# A nanobody at the tail end of a galectin

A phenylalanine ends the chain of our target, a mammalian galectin, and lends its aromatic ring to the site we are looking at. Around it lie hydrophobic strand residues, several basic side chains and some short loops. Our binder is a nanobody. Every structure and outcome here is computed, with the effects judged from modelled interfaces rather than measured at the bench.

The target: MASENLTVPHKATCPEGLRPGSVVRLRGVVPQEAARFHVNFLCGEEAGADTALHFNPRMDTGEVVFNSFEGGSWKKEERGRGLPFRRGEPFDLLLIAADDGYKVVIGDAEYHRFAHRVPPQRVRGLEVGGDVLLQAVRIF

The starting nanobody: QVQLQESGGGLVQPGGSLRLSCAASGSSSKIDTYGWYRQPPGKQREWVATIASDIGTLYADSVKGRFAISRDNAKNTVYLQMNDLKPEDTAVYYCNAVQTTSTSWGQGTQVTVSS

Co-folded model of the target and the binder:
Amino acid sequence: MASENLTVPHKATCPEGLRPGSVVRLRGVVPQEAARFHVNFLCGEEAGADTALHFNPRMDTGEVVFNSFEGGSWKKEERGRGLPFRRGEPFDLLLIAADDGYKVVIGDAEYHRFAHRVPPQRVRGLEVGGDVLLQAVRIF
Amino acid sequence: QVQLQESGGGLVQPGGSLRLSCAASGSSSKIDTYGWYRQPPGKQREWVATIASDIGTLYADSVKGRFAISRDNAKNTVYLQMNDLKPEDTAVYYCNAVQTTSTSWGQGTQVTVSS
Repeated sequence: MASENLTVPHKATCPEGLRPGSVVRLRGVVPQEAARFHVNFLCGEEAGADTALHFNPRMDTGEVVFNSFEGGSWKKEERGRGLPFRRGEPFDLLLIAADDGYKVVIGDAEYHRFAHRVPPQRVRGLEVGGDVLLQAVRIF
Repeated sequence: QVQLQESGGGLVQPGGSLRLSCAASGSSSKIDTYGWYRQPPGKQREWVATIASDIGTLYADSVKGRFAISRDNAKNTVYLQMNDLKPEDTAVYYCNAVQTTSTSWGQGTQVTVSS
């Protein structure tokens, strides 16, 4: 059988949570007609669970949006500089938990930092959704 | 269960160097990821460096360019080469090993950089 992309939406568990030094690596391809995709660090499986990191590349608007979902509501949006993803192109993404926040690294270049709003130790899983051909997801 | 033992700590003058070692034992599974952490006096443990087979090496900003993490898979050992040491590097240094279902920690080794 030939290798295929991972099913999207993709979910992975993180039963010990994330800590400073933890890394989430995604490899994939942005489809030719992609609007947007996202990566969520979820604090639980229930509807309305807190999201420690919402990472949302938007090819349709040319921006990357960062946020958290806390106590039933989205919080202040942050935006990175530029859009380091191109339709039709592969990417290699690291989401690195440092002591003070997540460092976002794409293709060996640091793109953005997102300060911790929710302790990373509360994360219990991740979800990848939207317009992405996902080839690999690993938590280190 | 993986057991980790750090060594190589000690007293060093500012600008000096030390090499820490962390030997892993008791595992039948390959260890994918090692990390170094430190706990300065009166402060919380902080991340120093990570080495993982798929991503290579990563460093905290405060040590980048001065410290180098490496591993010897034949010896199941991870190293931290610490150069250009500063008084703020004084801490107990811990290693960890991350496996699919668990994380193991060493007991720590003291590094003291005294002027």

Numbering runs sequentially along each chain, without an antibody scheme. At the outset, the nanobody's CDR2 lies over the target's F140, V23, L94 and I96, while its framework W47 rests against the target's P20, G21 and A98. A script picks the mutations, always in the nanobody, and each round is compared with the running best.

## Round 1: V98A

V98A leaves predicted binding essentially unchanged. This CDR3 valine only grazes the target's R19 and F140, and alanine makes no lasting contact, so there seems to be little to lose. We keep the starting design.

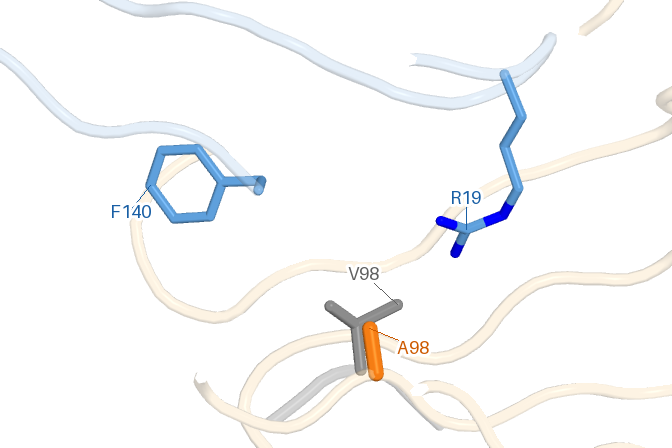
V98A is shown beside the target's R19 and F140, with the old side chain gray, the new one orange and target residues blue. Here and below, any dashes link polar atoms that lie close in one sampled model; the text goes by what most predictions agree on, which may be fewer bonds.

## Round 2: D32E and A52L

Together, D32E and A52L are predicted to weaken binding. Beforehand, D32 in CDR1 forms a salt bridge with the target's R138, and A52 in CDR2 sits against F140. Both side chains grow, and the variant cannot be placed reliably. This round cannot tell us which is responsible, and we keep neither.

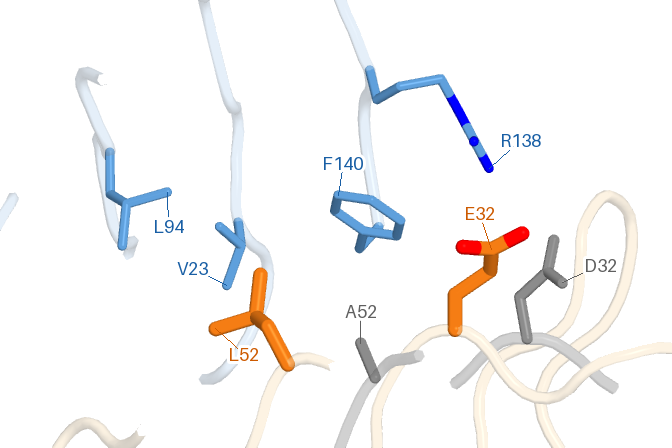
D32E and A52L appear with the target's V23, L94, R138 and F140.

## Round 3: T50S

With T50S, predicted binding is much weaker. T50 in CDR2 hydrogen-bonds to the backbone of the target's G21. Serine retains a hydroxyl, yet the modelled complex becomes uncertain. Perhaps threonine's methyl group holds that hydroxyl in position. T50 stays.

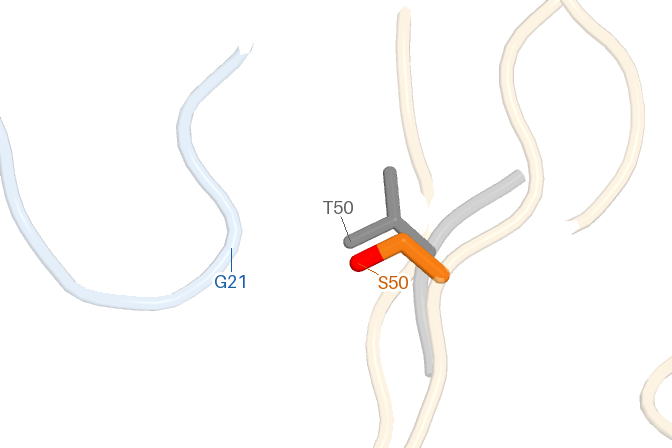
T50S is drawn next to the target's G21.

## Round 4: D54L and I55F

D54L with I55F scores far below the running best. In CDR2, D54 pairs with the target's R138, touches F140 and makes a backbone hydrogen bond to R25. Its neighbour I55 nestles among the target's V23, R25, L94 and F140. The variant has no dependable binding position. Lost charge or added bulk could each explain that, and both mutations are dropped.

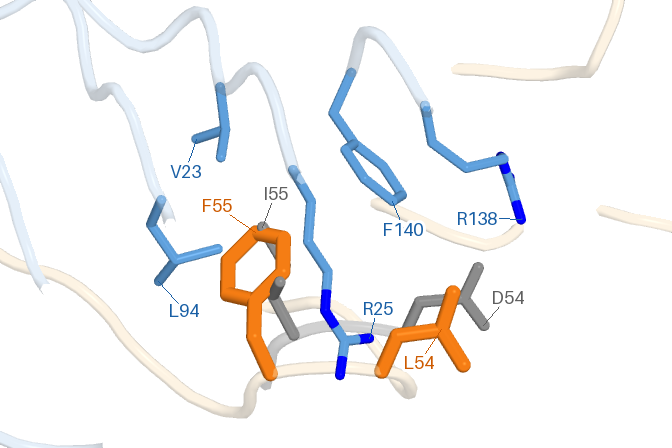
Here are D54L and I55F among the target's V23, R25, L94, R138 and F140.

## Round 5: L58F and Q99T

L58F and Q99T are predicted to strengthen binding. Leucine at CDR2 position 58 reaches only the target's I96, whereas phenylalanine spreads across V23, L94 and I96. A broad ring plausibly covers this hydrophobic patch better. CDR3 position 99 has no steady contact before or after, though we cannot rule out a contribution from it.

Nearby, the nanobody's Y59 gains a backbone hydrogen bond to the target's K103. Its D54 loses contact with F140 and the hydrogen bond to R25, and its I55 lets go of V23. Both mutations enter the running best.

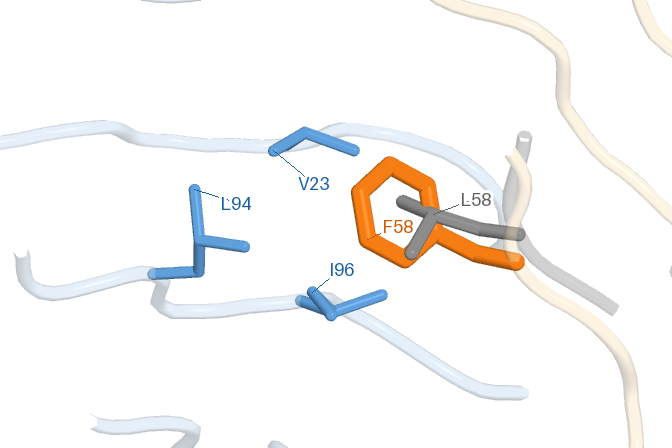
L58F is shown with the target's V23, L94 and I96.

## Round 6: T33V

T33V is expected to hurt binding. This CDR1 threonine just brushes the target's F140, and with valine the binding geometry is unresolved. The two side chains have similar shapes, so the hydroxyl may matter, but the contacts do not show how. We keep threonine.

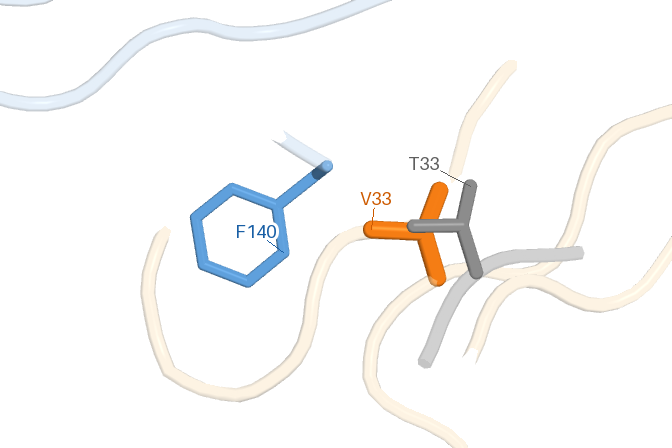
T33V sits beside the target's F140.

## Round 7: S53N and F58R

S53N and F58R are predicted to diminish binding sharply. In CDR2, S53 only skims the target's F140, while F58 covers V23, L94 and I96. No trustworthy complex emerges for the variant. Putting a charge on that oily patch is the likelier problem, although asparagine is not tested separately. Both are discarded.

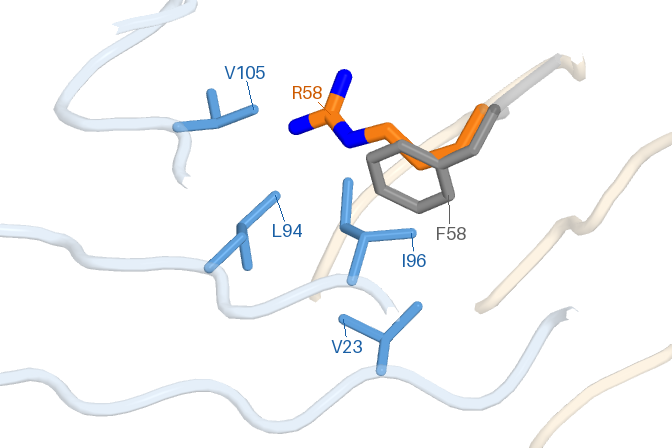
F58R is drawn with the target's V23, L94, I96 and V105.

## Round 8: D32E

On its own, D32E scores above the running best. Glutamate preserves the salt bridge to the target's R138 and also leans against F140. Its extra methylene apparently lets it reach the ring without giving up the charge pair. This casts suspicion on A52L in round 2, although the surrounding design has changed since then. We carry E32 forward.

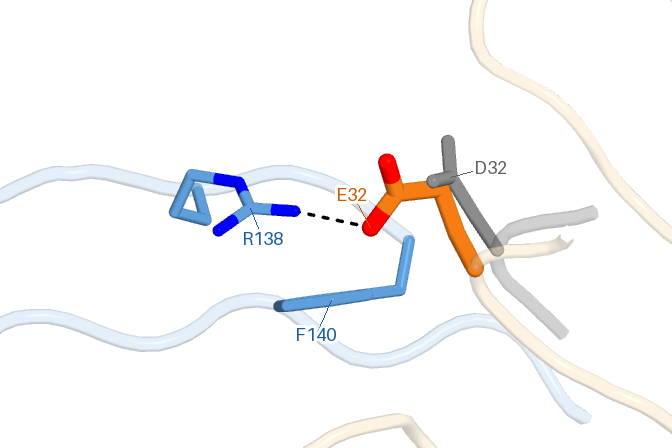
D32E appears with the target's R138 and F140.

## Round 9: E32F and I55Q

Predicted binding is far weaker with E32F and I55Q. The first removes the acid that pairs with the target's R138 and touches F140. The second puts a polar amide where isoleucine meets the target's R25, L94 and F140. Either could be costly, and the model cannot settle on a placement. The running best stands.

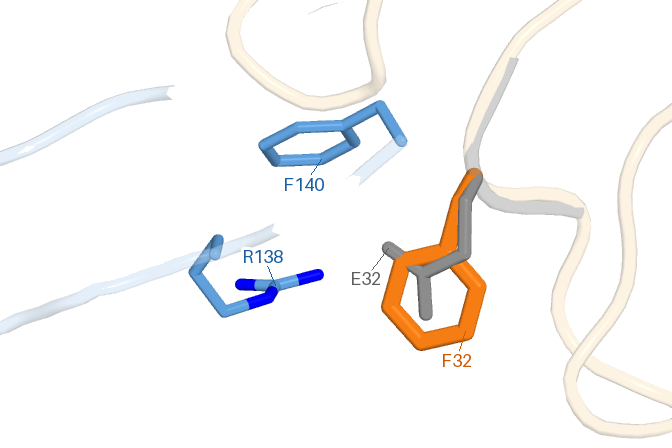
E32F, with the variant laid onto the earlier design's pose, is shown near the target's R138 and F140.

## Round 10: A52Y and T103I

A52Y and T103I are expected to hurt binding badly. At this stage, the nanobody's A52 lightly touches the target's F140, and its T103, in CDR3, grazes R19. The variant yields no convincing complex. Tyrosine may be too large, and isoleucine removes a hydroxyl near charged target residues, but we cannot separate the two effects. Neither is kept.

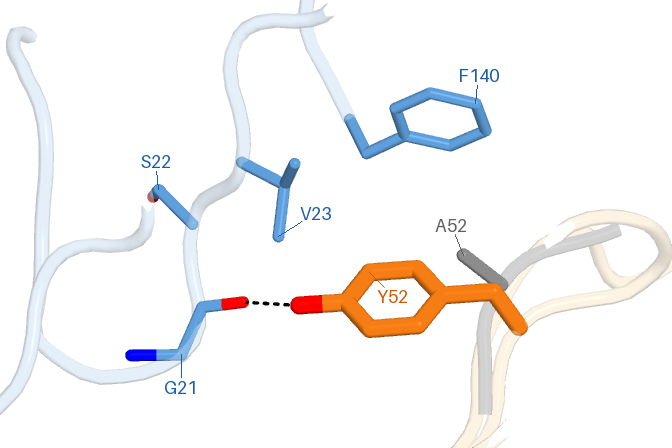
A52Y is shown among the target's G21, S22, V23 and F140.

## Round 11: I55F and Y59M

The combination of I55F and Y59M scores well below the running best. Before the change, I55 contacts the target's R25, L94 and F140, and Y59 makes its backbone hydrogen bond to K103. Afterwards, the nanobody's position is uncertain. Methionine could in principle keep a backbone bond, and I55F also appears in round 4, so the ring is a suspect, though never isolated. We drop both.

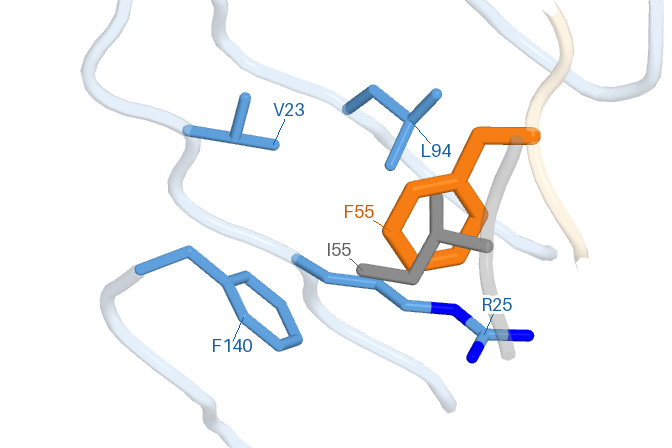
I55F appears with the target's V23, R25, L94 and F140.

## Round 12: T100E and S102G

T100E and S102G are predicted to boost binding greatly. Neither CDR3 position has a stable target contact beforehand. Afterwards, E100 still has none, and G102 just grazes the target's E16. Elsewhere, the nanobody's T103 gains a hydrogen bond to E16, while its T33 loses contact with F140.

Glycine's flexibility might let the loop settle closer, but these small changes do not fully explain so large a gain, and neither mutation can claim it alone. Both join the running best.

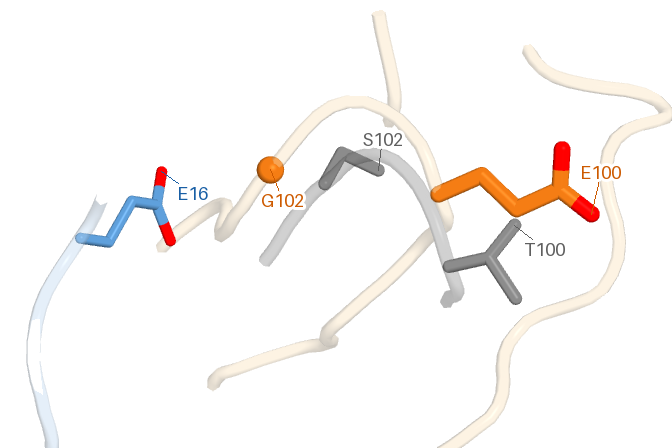
T100E and S102G are drawn with the target's E16.

## Round 13: A52L

A52L alone is predicted to weaken binding substantially. Alanine rests on the target's F140, and leucine touches both F140 and V23. That sounds like progress, but the nanobody's F58 loses V23, and its T103 loses the hydrogen bond to E16. The larger side chain seems to win its contact by disturbing others, which fits rounds 2 and 10. Alanine stays.

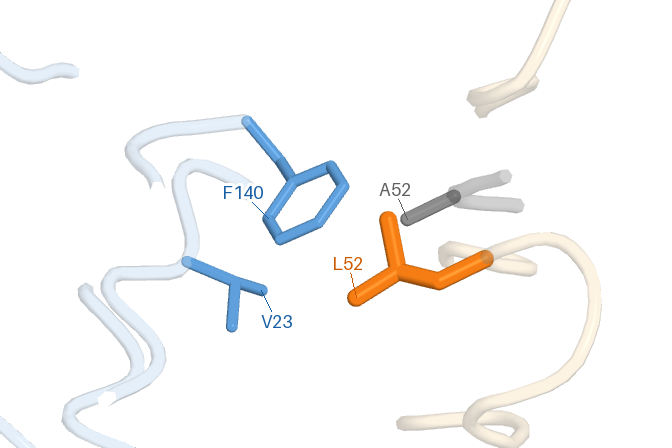
A52L is shown against the target's V23 and F140.

## Round 14: I55G

With I55G, predicted binding is much weaker. Isoleucine here lies against the target's V23, R25 and F140, while glycine holds on to nothing, and the nanobody shifts. Its T33 now meets F140 and its D54 forms a salt bridge with R25, but its T103 loses the bond to E16. The new contacts apparently cannot replace the missing hydrophobic side chain, so we retain I55.

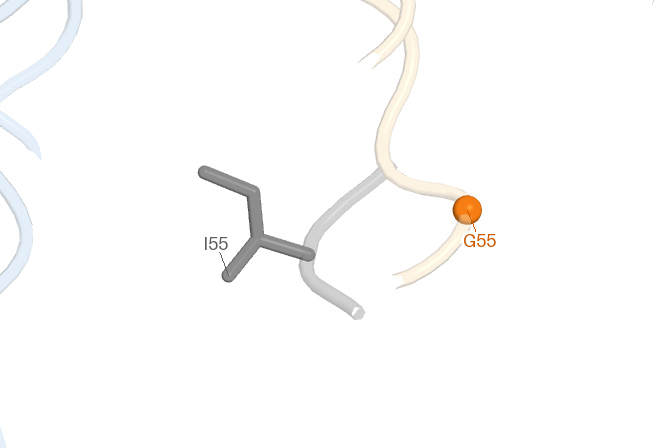
I55G is shown with the old binder laid onto the new pose, and no target residue is close enough to be drawn.

## Round 15: T33Y

T33Y scores far below the running best. Threonine makes only glancing contact with the target's F140, and with tyrosine no reliable arrangement is found. Crowding is plausible, but similarly sized valine also scores below threonine, so size cannot be the whole story at this position. T33 remains.

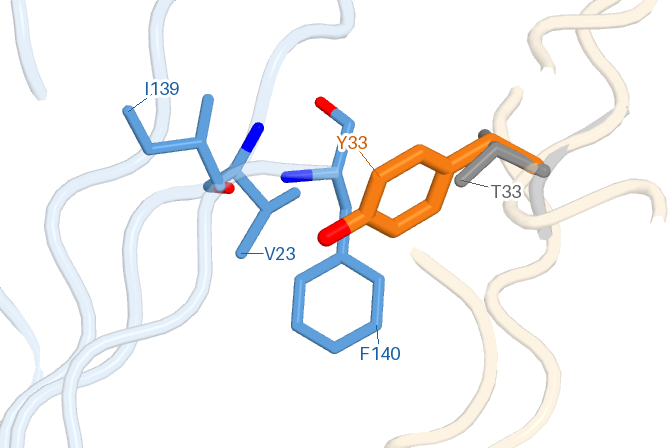
T33Y, with the variant laid onto the earlier design's pose, appears near the target's V23, I139 and F140.

## Round 16: T50V

T50V is predicted to diminish binding severely. Valine mimics threonine's shape but cannot make its side-chain hydrogen bond to the backbone of the target's G21, and the modelled placement becomes doubtful. Taken with T50S, this suggests that the position needs both the hydroxyl and the methyl group. We keep threonine.

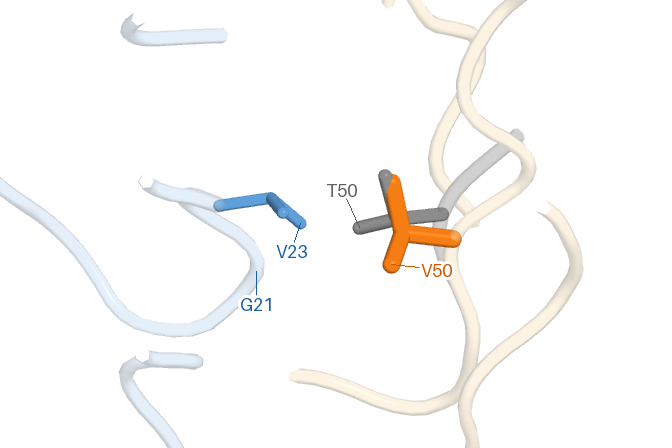
T50V is drawn beside the target's G21 and V23.

## What this galectin wants

The overall best is the design from round 12, carrying D32E, L58F, Q99T, T100E and S102G. Its modelled interface is confident, and its predicted binding is far stronger than that of the starting nanobody.

Its sequence: QVQLQESGGGLVQPGGSLRLSCAASGSSSKIETYGWYRQPPGKQREWVATIASDIGTFYADSVKGRFAISRDNAKNTVYLQMNDLKPEDTAVYYCNAVTETGTSWGQGTQVTVSS

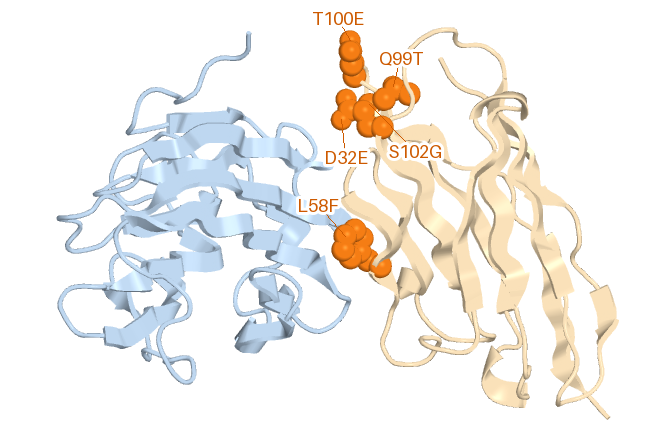
The whole final complex shows the target in pale blue and the binder in pale orange, with side chains that differ from the start as orange spheres.

The predictions favor a closely fitted CDR2. That means an aromatic ring at 58 over the target's V23, L94 and I96, a branched hydrophobic side chain at 55 against V23, R25 and F140, a small alanine at 52 beside F140, and threonine at 50 for the G21 backbone.

Around that core, the nanobody's Y37 hydrogen-bonds to the backbone of the target's P20, and its W47 covers P20, G21 and A98, with a backbone hydrogen bond to D99. Its acidic D61 pairs with the target's K103 and R113. These framework positions go untested. The nanobody's Y59 adds a backbone bond to K103, and its T103 offers hydrogen bonds to the target's E16 and R19, in a CDR3 that scores best with E100 and G102 together. Glutamate is preferred to aspartate at 32, although its salt bridge to R138 is not among the final model's main contacts.

The predictions argue against enlarging position 52, emptying position 55, or replacing the threonines at 33 and 50, even with close relatives. Less certainly, because these changes come only in pairs, they also disfavor a charge at 58, an aromatic or polar side chain at 55, and removing the acids at 32 and 54.